A surface that mixes aromatic rings with charged side chains poses a chemical problem: a binder has to cover the oily parts without burying a charge that lacks a partner. Here that surface is a largely helical site on a DUF2591 domain-containing protein from Betaproteobacteria, and the binder is a nanobody.

Target, possibly one domain of the protein: MKVSELKDELLDYWVAKANGVIEVHVVDAHCLVDHMPWKPSINWSQGGPIIEREGINLGHSLEAGSENCVAYMRSGRNRQKGLTPLVAAMRCYVDFKFGEEVSD

Starting nanobody: QVQLAESGGGLVQPGGSLRLSCSASGGSKEPQLMGWYRQAPGKQRELVASIFIRRPDITNYADSVKGRFTISRDNVEKRVYLEMNNLKPEDTAVYYCNALVSRRDYWGQGTQVTVSS

Modelled complex:
Amino acid sequence: MKVSELKDELLDYWVAKANGVIEVHVVDAHCLVDHMPWKPSINWSQGGPIIEREGINLGHSLEAGSENCVAYMRSGRNRQKGLTPLVAAMRCYVDFKFGEEVSD
Amino acid sequence: QVQLAESGGGLVQPGGSLRLSCSASGGSKEPQLMGWYRQAPGKQRELVASIFIRRPDITNYADSVKGRFTISRDNVEKRVYLEMNNLKPEDTAVYYCNALVSRRDYWGQGTQVTVSS
């Protein structure tokens, strides 16, 4: 599965794995980490610290299309798009750790 | 089914060194993340070190082992190593290999590391 296609609880799952979390539970289309909701792709209080810690750059694309938020690492690599800055950033982070594809 | 085999544990004096090895076999897909966890008597299992298989330059360490332990992988085979230097009595534990394959975590049976005079 391409990282550029990850969204919702599946994206949140792989973000937790990128953080090295072992026990990640997917229940009713939600991720749980330590029995708490884990939604870094929509919750700035969870995704923002990752952006800051990893030095993820955020921007907007002038290219045609609906996913116009862009994220990339300080090196300029692992460029990802998303409907929101958090989605783009979390895809960028997963790409950085696992590469452009994950085995589902 | 993926199976993990650990080796290299044993008894060593404080200040000594050990090298743990873990190999993965079975299964049709490559591990995406591998690592070592340890559990001492009366304590919860904790991360020691992990390595991203496609990004082996990205490693994680528990604070208690930074500068003393090094995780690495074999470039050719599904194998990871944990070099443990300057071992201390508090490093005494059962060490478990872990591998993430697809969305499943696999565990080895564990290898005992004992640091004692």
């Amino acid at each position: 599965m391409k990282v550029s296609e990850l969204k919702d609880e599946l994206l949140d799952y792989w973000v937790a794995k990128a953080n090295g979390v072992i026990e990640v539970h997917v229940v009713d289309a939600h991720c749980l980490v330590d029995h708490m909701p884990w939604k870094p792709s929509i919750n700035w209080s969870q995704g923002g610290p990752i952006i800051e810690r990893e030095g993820i750059n955020l921007g907007h694309s002038l290219e045609a299309g609906s996913e116009n938020c862009v994220a990339y690492m300080r090196s300029g690599r692992n460029r990802q798009k998303g409907l929101t800055p958090l989605v783009a950033a979390m895809r960028c982070y997963v790409d950085f750790k696992f590469g452009e594809e994950v085995s589902d | 089914q993926v199976q993990l085999a650990e080796s290299g544990g044993g008894l060593v004096q404080p200040g000594g060194s050990l090298r743990l090895s873990c190999s993965a076999s079975g299964g049709s897909k490559e591990p995406q993340l591998m690592g070592w966890y340890r559990q001492a008597p009366g304590k919860q299992r904790e991360l020691v070190a992990s390595i991203f298989i496609r990004r082996p330059d990205i490693t994680n360490y528990a604070d208690s082992v930074k500068g003393r332990f090094t995780i690495s992988r074999d470039n050719v085979e599904k194998r990871v190593y944990l070099e443990m230097n300057n071992l201390k009595p508090e490093d005494t534990a059962v060490y478990y290999c872990n591998a993430l394959v697809s969305r499943r975590d696999y565990w080895g049976q564990g290898t005992q590391v004992t640091v004692s005079s």

All structures and binding changes come from a structure prediction model, not from measurement. Numbering runs sequentially along each chain, with no antibody scheme. Each mutant is built on the best design so far, the incumbent, and compared with it.

## Asp105Asn

Q: Binder Asp105, in CDR3, forms a salt bridge with target Lys17. Can a neutral amide stand in?

A: The result is a predicted loss. Asn105 only grazes target Lys17 and Ile22. It keeps the shape of aspartate, so the missing charge is the likely cause.

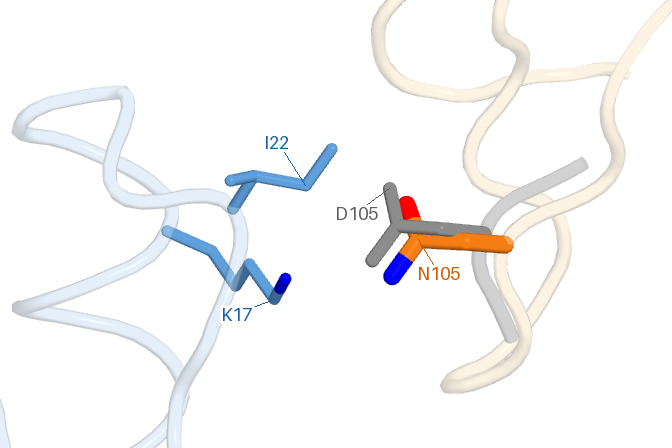
Asp105Asn near target Lys17 and Ile22, with the old side chain gray, the new one orange and target residues blue. Only one of the repeated predictions is pictured each time, with dashes for its possible hydrogen bonds; the discussion ignores those that don't recur across predictions.

## Leu33Gly, Phe52Tyr and Arg103Lys

Q: Binder Leu33 brushes target Lys17 and Phe98, while Phe52 rests against target Ala18, Lys97 and Phe98. Binder Arg103 lies along target Leu10, Tyr13 and Trp14, bonding to the Tyr13 backbone and pairing with Asp104. What if all three change?

A: A large predicted loss follows. The model finds no reliable placement for the binder, and no single mutation can be blamed.

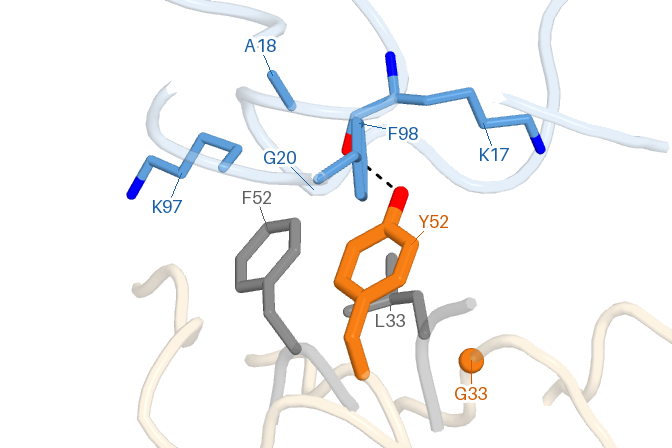
Phe52Tyr and Leu33Gly with target Lys17, Ala18, Gly20, Lys97 and Phe98.

## Gln32Asn

Q: Binder Gln32, in CDR1, touches target Trp14, Phe98 and Ser103 and hydrogen-bonds to the Ser103 backbone. How does a shorter amide fare?

A: It brings a predicted loss. Asn32 keeps the same partners, and binder Glu30 and Ser102 even add hydrogen bonds to target Ser103, though Ser102 shifts its packing to Asp104. These contacts do not explain the loss.

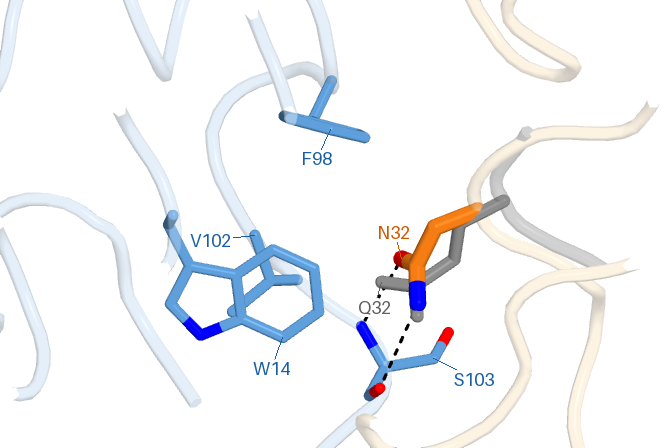
Gln32Asn with target Trp14, Phe98, Val102 and Ser103.

## Leu100Glu

Q: Binder Leu100, in CDR3, sits against target Trp14 and Lys17. What does an acid do beside that lysine?

A: The predicted loss is large, and the pose becomes uncertain. Leucine probably fits closely against the tryptophan ring and the lysine's carbon chain, where a carboxylate would be costly to bury.

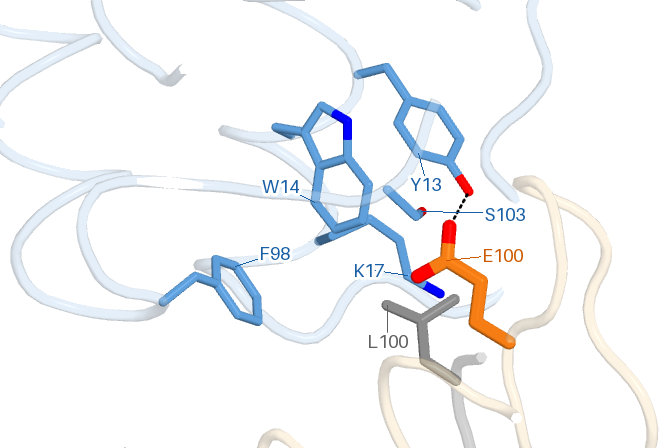
Leu100Glu with target Tyr13, Trp14, Lys17, Phe98 and Ser103.

## Ser102Tyr

Q: Binder Ser102, in CDR3, contacts target Ser103. What happens with an aromatic ring here?

A: This mutant suffers a large predicted loss. With no dependable pose to inspect, we can only infer that tyrosine is too bulky beside this target loop.

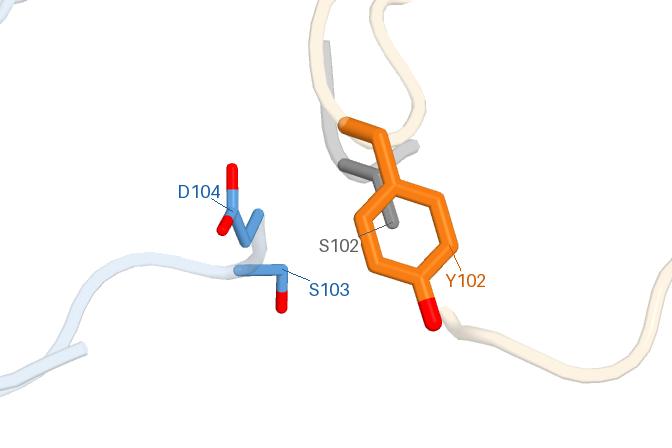
Ser102Tyr with target Ser103 and Asp104.

## Leu33Gln

Q: Binder Leu33, in CDR1, makes only glancing contact with target Lys17 and Phe98. How does a polar replacement compare?

A: It gives a predicted gain and becomes the incumbent. Gln33 touches the target just as lightly, but the binder's framework engages further: Tyr37 bonds to the backbone of target Gly20, Asn60 to that of Ala18, and Arg45 meets Ile22. The benefit seems indirect, perhaps a better seating of the nanobody.

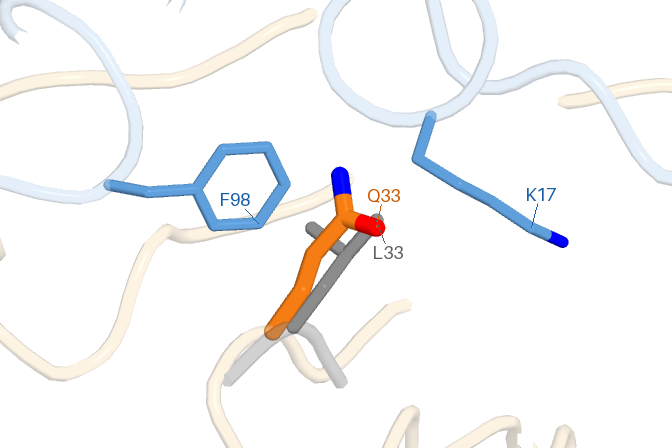
Leu33Gln with target Lys17 and Phe98.

## Gln32Asn beside Gln33

Q: Binder Gln32 still touches target Trp14, Phe98 and Ser103. What does shortening it do now that its neighbor is glutamine?

A: This time there is a predicted gain, and Asn32 is carried forward. Its partners are unchanged, while binder Arg55 gains contact with target Phe98 and Gly99, and binder Leu100 leaves Phe98. The reason is unclear, but a mutation's effect can evidently depend on its neighbor.

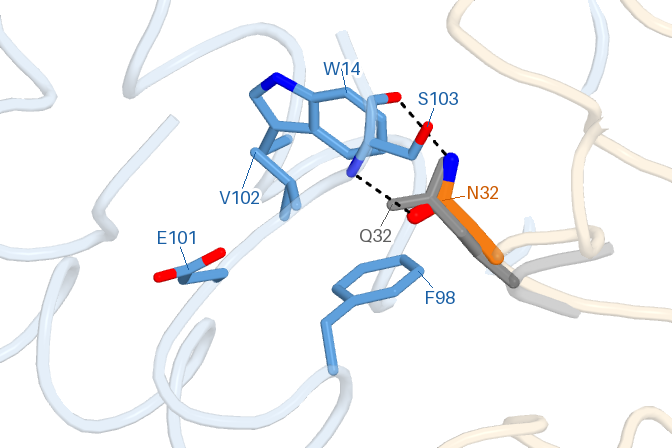
Gln32Asn with target Trp14, Phe98, Glu101, Val102 and Ser103.

## Arg103Ile

Q: Binder Arg103, in CDR3, spans target Leu10, Tyr13 and Trp14 and pairs with Asp104. Can a purely hydrophobic side chain serve?

A: The model returns a large predicted loss. Ile103 retains Tyr13, Trp14 and the backbone hydrogen bond, but gives up Leu10 and the salt bridge; binder Arg55 also slips off target Phe98. Arginine's reach and charged tip probably both matter.

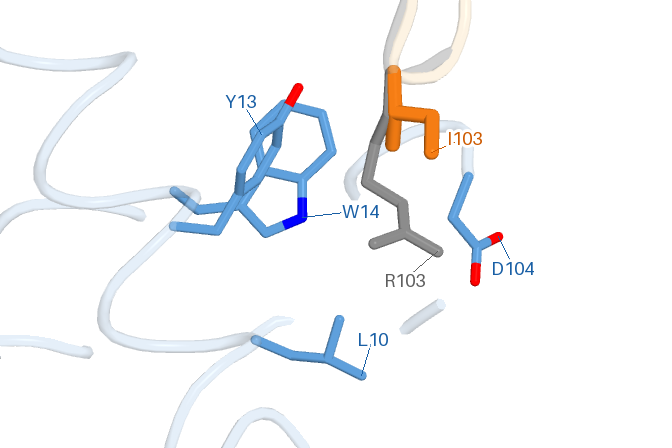
Arg103Ile with target Leu10, Tyr13, Trp14 and Asp104.

## Arg55Leu

Q: Binder Arg55, in CDR2, hydrogen-bonds to the backbone of target Asp95 and Phe96 and lies against Lys97, Phe98 and Gly99. How does leucine do?

A: Leucine yields a predicted loss. It makes no lasting target contact, and binder Leu100 loses target Trp14. Backbone carbonyls at a helix end welcome positively charged donors, and here nothing appears to replace the arginine.

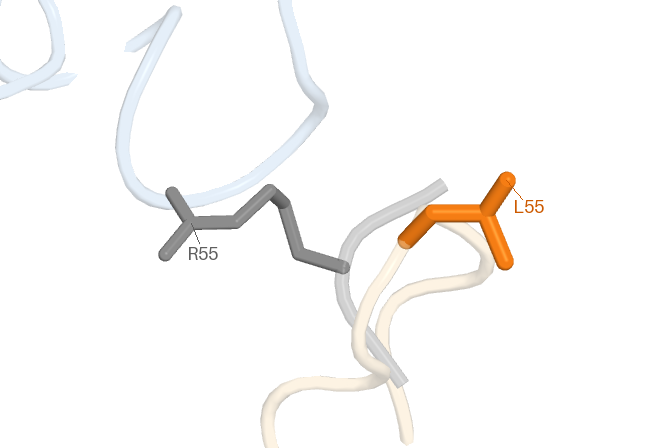
Arg55Leu, with the old binder laid onto the new pose and no target residue close enough to draw.

## Ser102Asp

Q: In the incumbent, binder Ser102 touches target Asp104. What comes of placing an acid there?

A: Predicted binding is essentially unchanged, so serine stays. Asp102 contacts target Ser103 and Asp104. Given the tyrosine result, size may matter more than charge here.

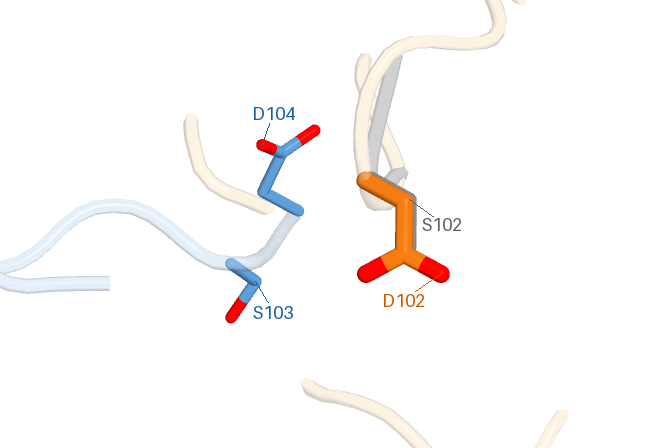
Ser102Asp with target Ser103 and Asp104.

## Ile58Tyr

Q: Binder Ile58, in CDR2, leans on target Phe96 and Lys97. What does a larger, aromatic residue do?

A: It causes a large predicted loss. Tyr58 keeps only Phe96. Although binder Arg54 gains a bond to target Ser103, binder Phe52 loses target Ala18, and Arg55 loses target Asp95 and Phe98. The ring probably pushes CDR2 out of position.

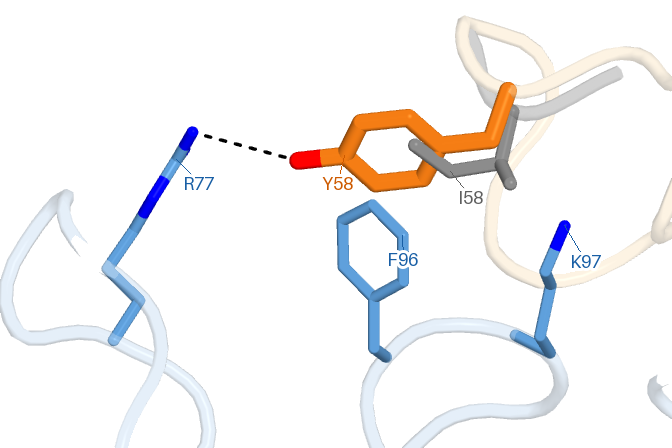
Ile58Tyr with target Arg77, Phe96 and Lys97.

## Arg54Lys, Leu100Tyr and Asp105His

Q: Binder Arg54 skims target Phe98 and residues 101 to 103, Leu100 meets target Trp14 and Lys17, and Asp105 pairs with that lysine. How do these substitutions fare together?

A: They produce a large predicted loss, with no trustworthy pose. Removing the acid and enlarging the leucine are both plausible causes, but the mutations cannot be separated.

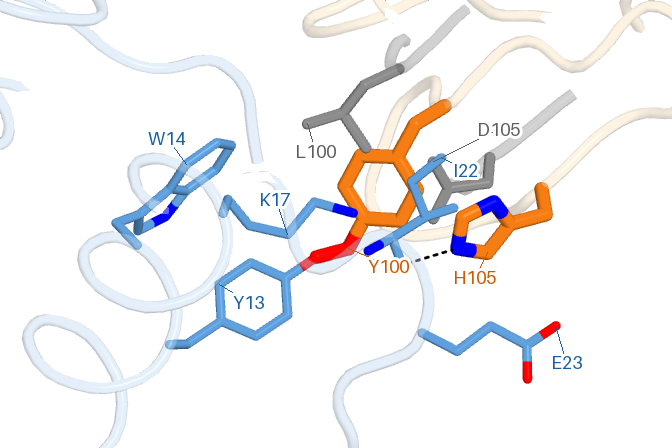
Leu100Tyr and Asp105His with target Tyr13, Trp14, Lys17, Ile22 and Glu23.

## Phe52Trp

Q: Binder Phe52, in CDR2, nestles among target Ala18, Lys97 and Phe98. Does the site take a bigger ring?

A: A large predicted loss suggests not. The model cannot settle on a pose, perhaps because phenylalanine already fills the space.

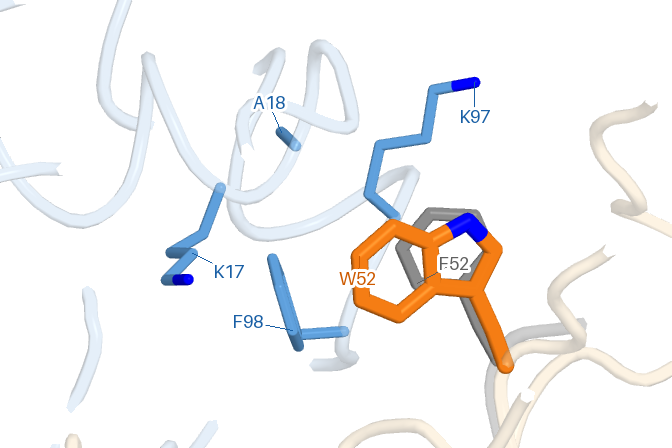
Phe52Trp with target Lys17, Ala18, Lys97 and Phe98.

## Gln33Val, Arg55Lys and Ile58Val

Q: Binder Gln33 grazes target Lys17 and Phe98, Arg55 bonds to the backbone of target Asp95 and Phe96, and Ile58 touches target Phe96 and Lys97. What follows from changing all three?

A: The combination earns a predicted gain and becomes the incumbent. Val33 rests on target Phe98, Val58 touches only lightly, and Lys55 has no stable contact. Binder Asn60 loses its bonds to the target, but Arg54 moves in on the target's Asp95 backbone and Phe98. That handover may explain why losing Arg55 is tolerated here, though no mutation can be credited alone.

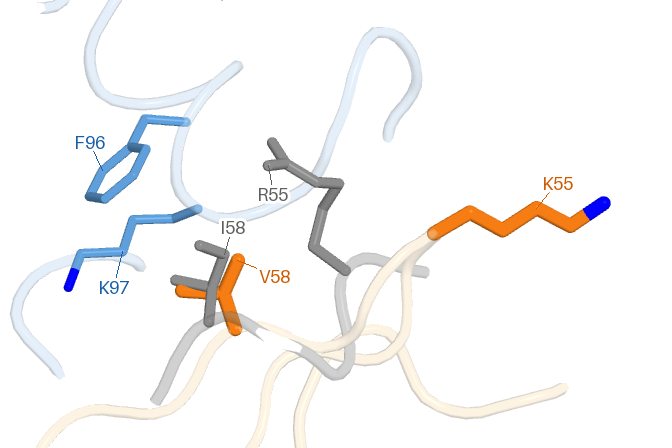
Arg55Lys and Ile58Val with target Phe96 and Lys97, the old binder laid onto the new pose.

## Asn32Asp, Pro56Glu and Val58Ile

Q: Binder Asn32 touches target Trp14, Phe98 and Ser103, Pro56 has no regular partner, and Val58 brushes target Phe96 and Lys97. What do two acids and a restored isoleucine do?

A: The outcome is a large predicted loss. Asp32 keeps its contacts and adds a bond to target Ser103, Glu56 forms a salt bridge with target Arg77, and Ile58 stays peripheral, while binder Arg54 leaves target Phe98. Charge beside aromatic rings or a loosened CDR2 could be responsible, but neither is isolated.

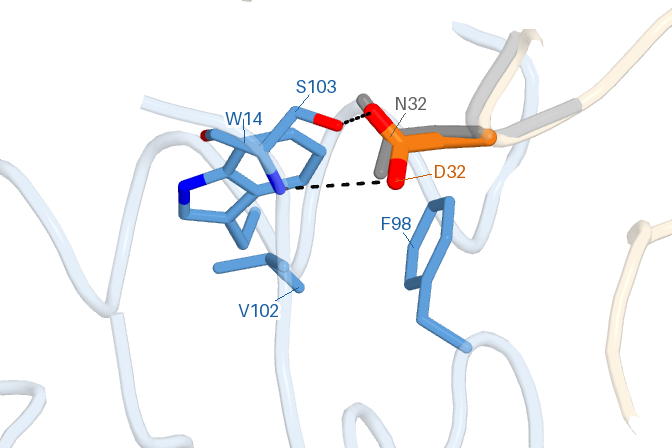
Asn32Asp with target Trp14, Phe98, Val102 and Ser103.

## Leu100Phe

Q: Binder Leu100 still lies against target Trp14 and Lys17. How does a larger hydrophobe compare?

A: Phenylalanine leads to a large predicted loss. It adds contact with target Phe98, and binder Val58 settles onto target Phe96 and Lys97, but binder Asn32 loses target Trp14 and Ser103, including its hydrogen bond. The ring seems to crowd out its CDR1 neighbor.

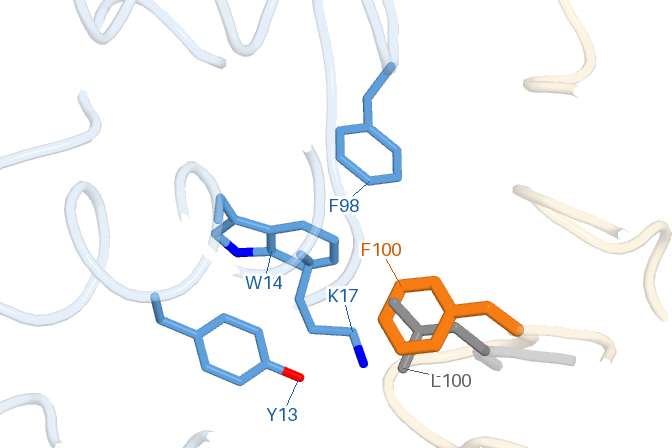
Leu100Phe with target Tyr13, Trp14, Lys17 and Phe98.

## What this target wants

The best design carries Gln32Asn, Leu33Val, Arg55Lys and Ile58Val. It shows a large predicted gain over the start, with a confidently modelled interface.

Final nanobody: QVQLAESGGGLVQPGGSLRLSCSASGGSKEPNVMGWYRQAPGKQRELVASIFIRKPDVTNYADSVKGRFTISRDNVEKRVYLEMNNLKPEDTAVYYCNALVSRRDYWGQGTQVTVSS

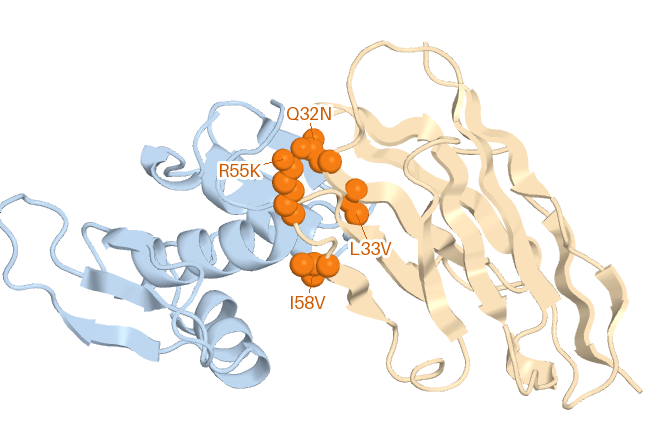
The final complex, with the target pale blue, the binder pale orange and side chains that differ from the start as orange spheres.

The predictions favor closely fitted hydrophobic residues around target Trp14 and Phe98: leucine at binder position 100 and phenylalanine at 52. In the best design, binder Asn32 bonds to the target's Ser103 backbone and Val33 meets Phe98, while framework Tyr37, Arg45 and Trp107 cover target Ile22.

Charges are favored where they have partners: binder Arg103 with target Asp104, binder Asp105 with target Lys17, and a CDR2 arginine, finally Arg54, against the backbone of target Asp95 and Phe96. The predictions argue against removing these interactions, placing an acid at binder position 100, or putting bulkier aromatic residues at binder positions 52, 58, 100 and 102.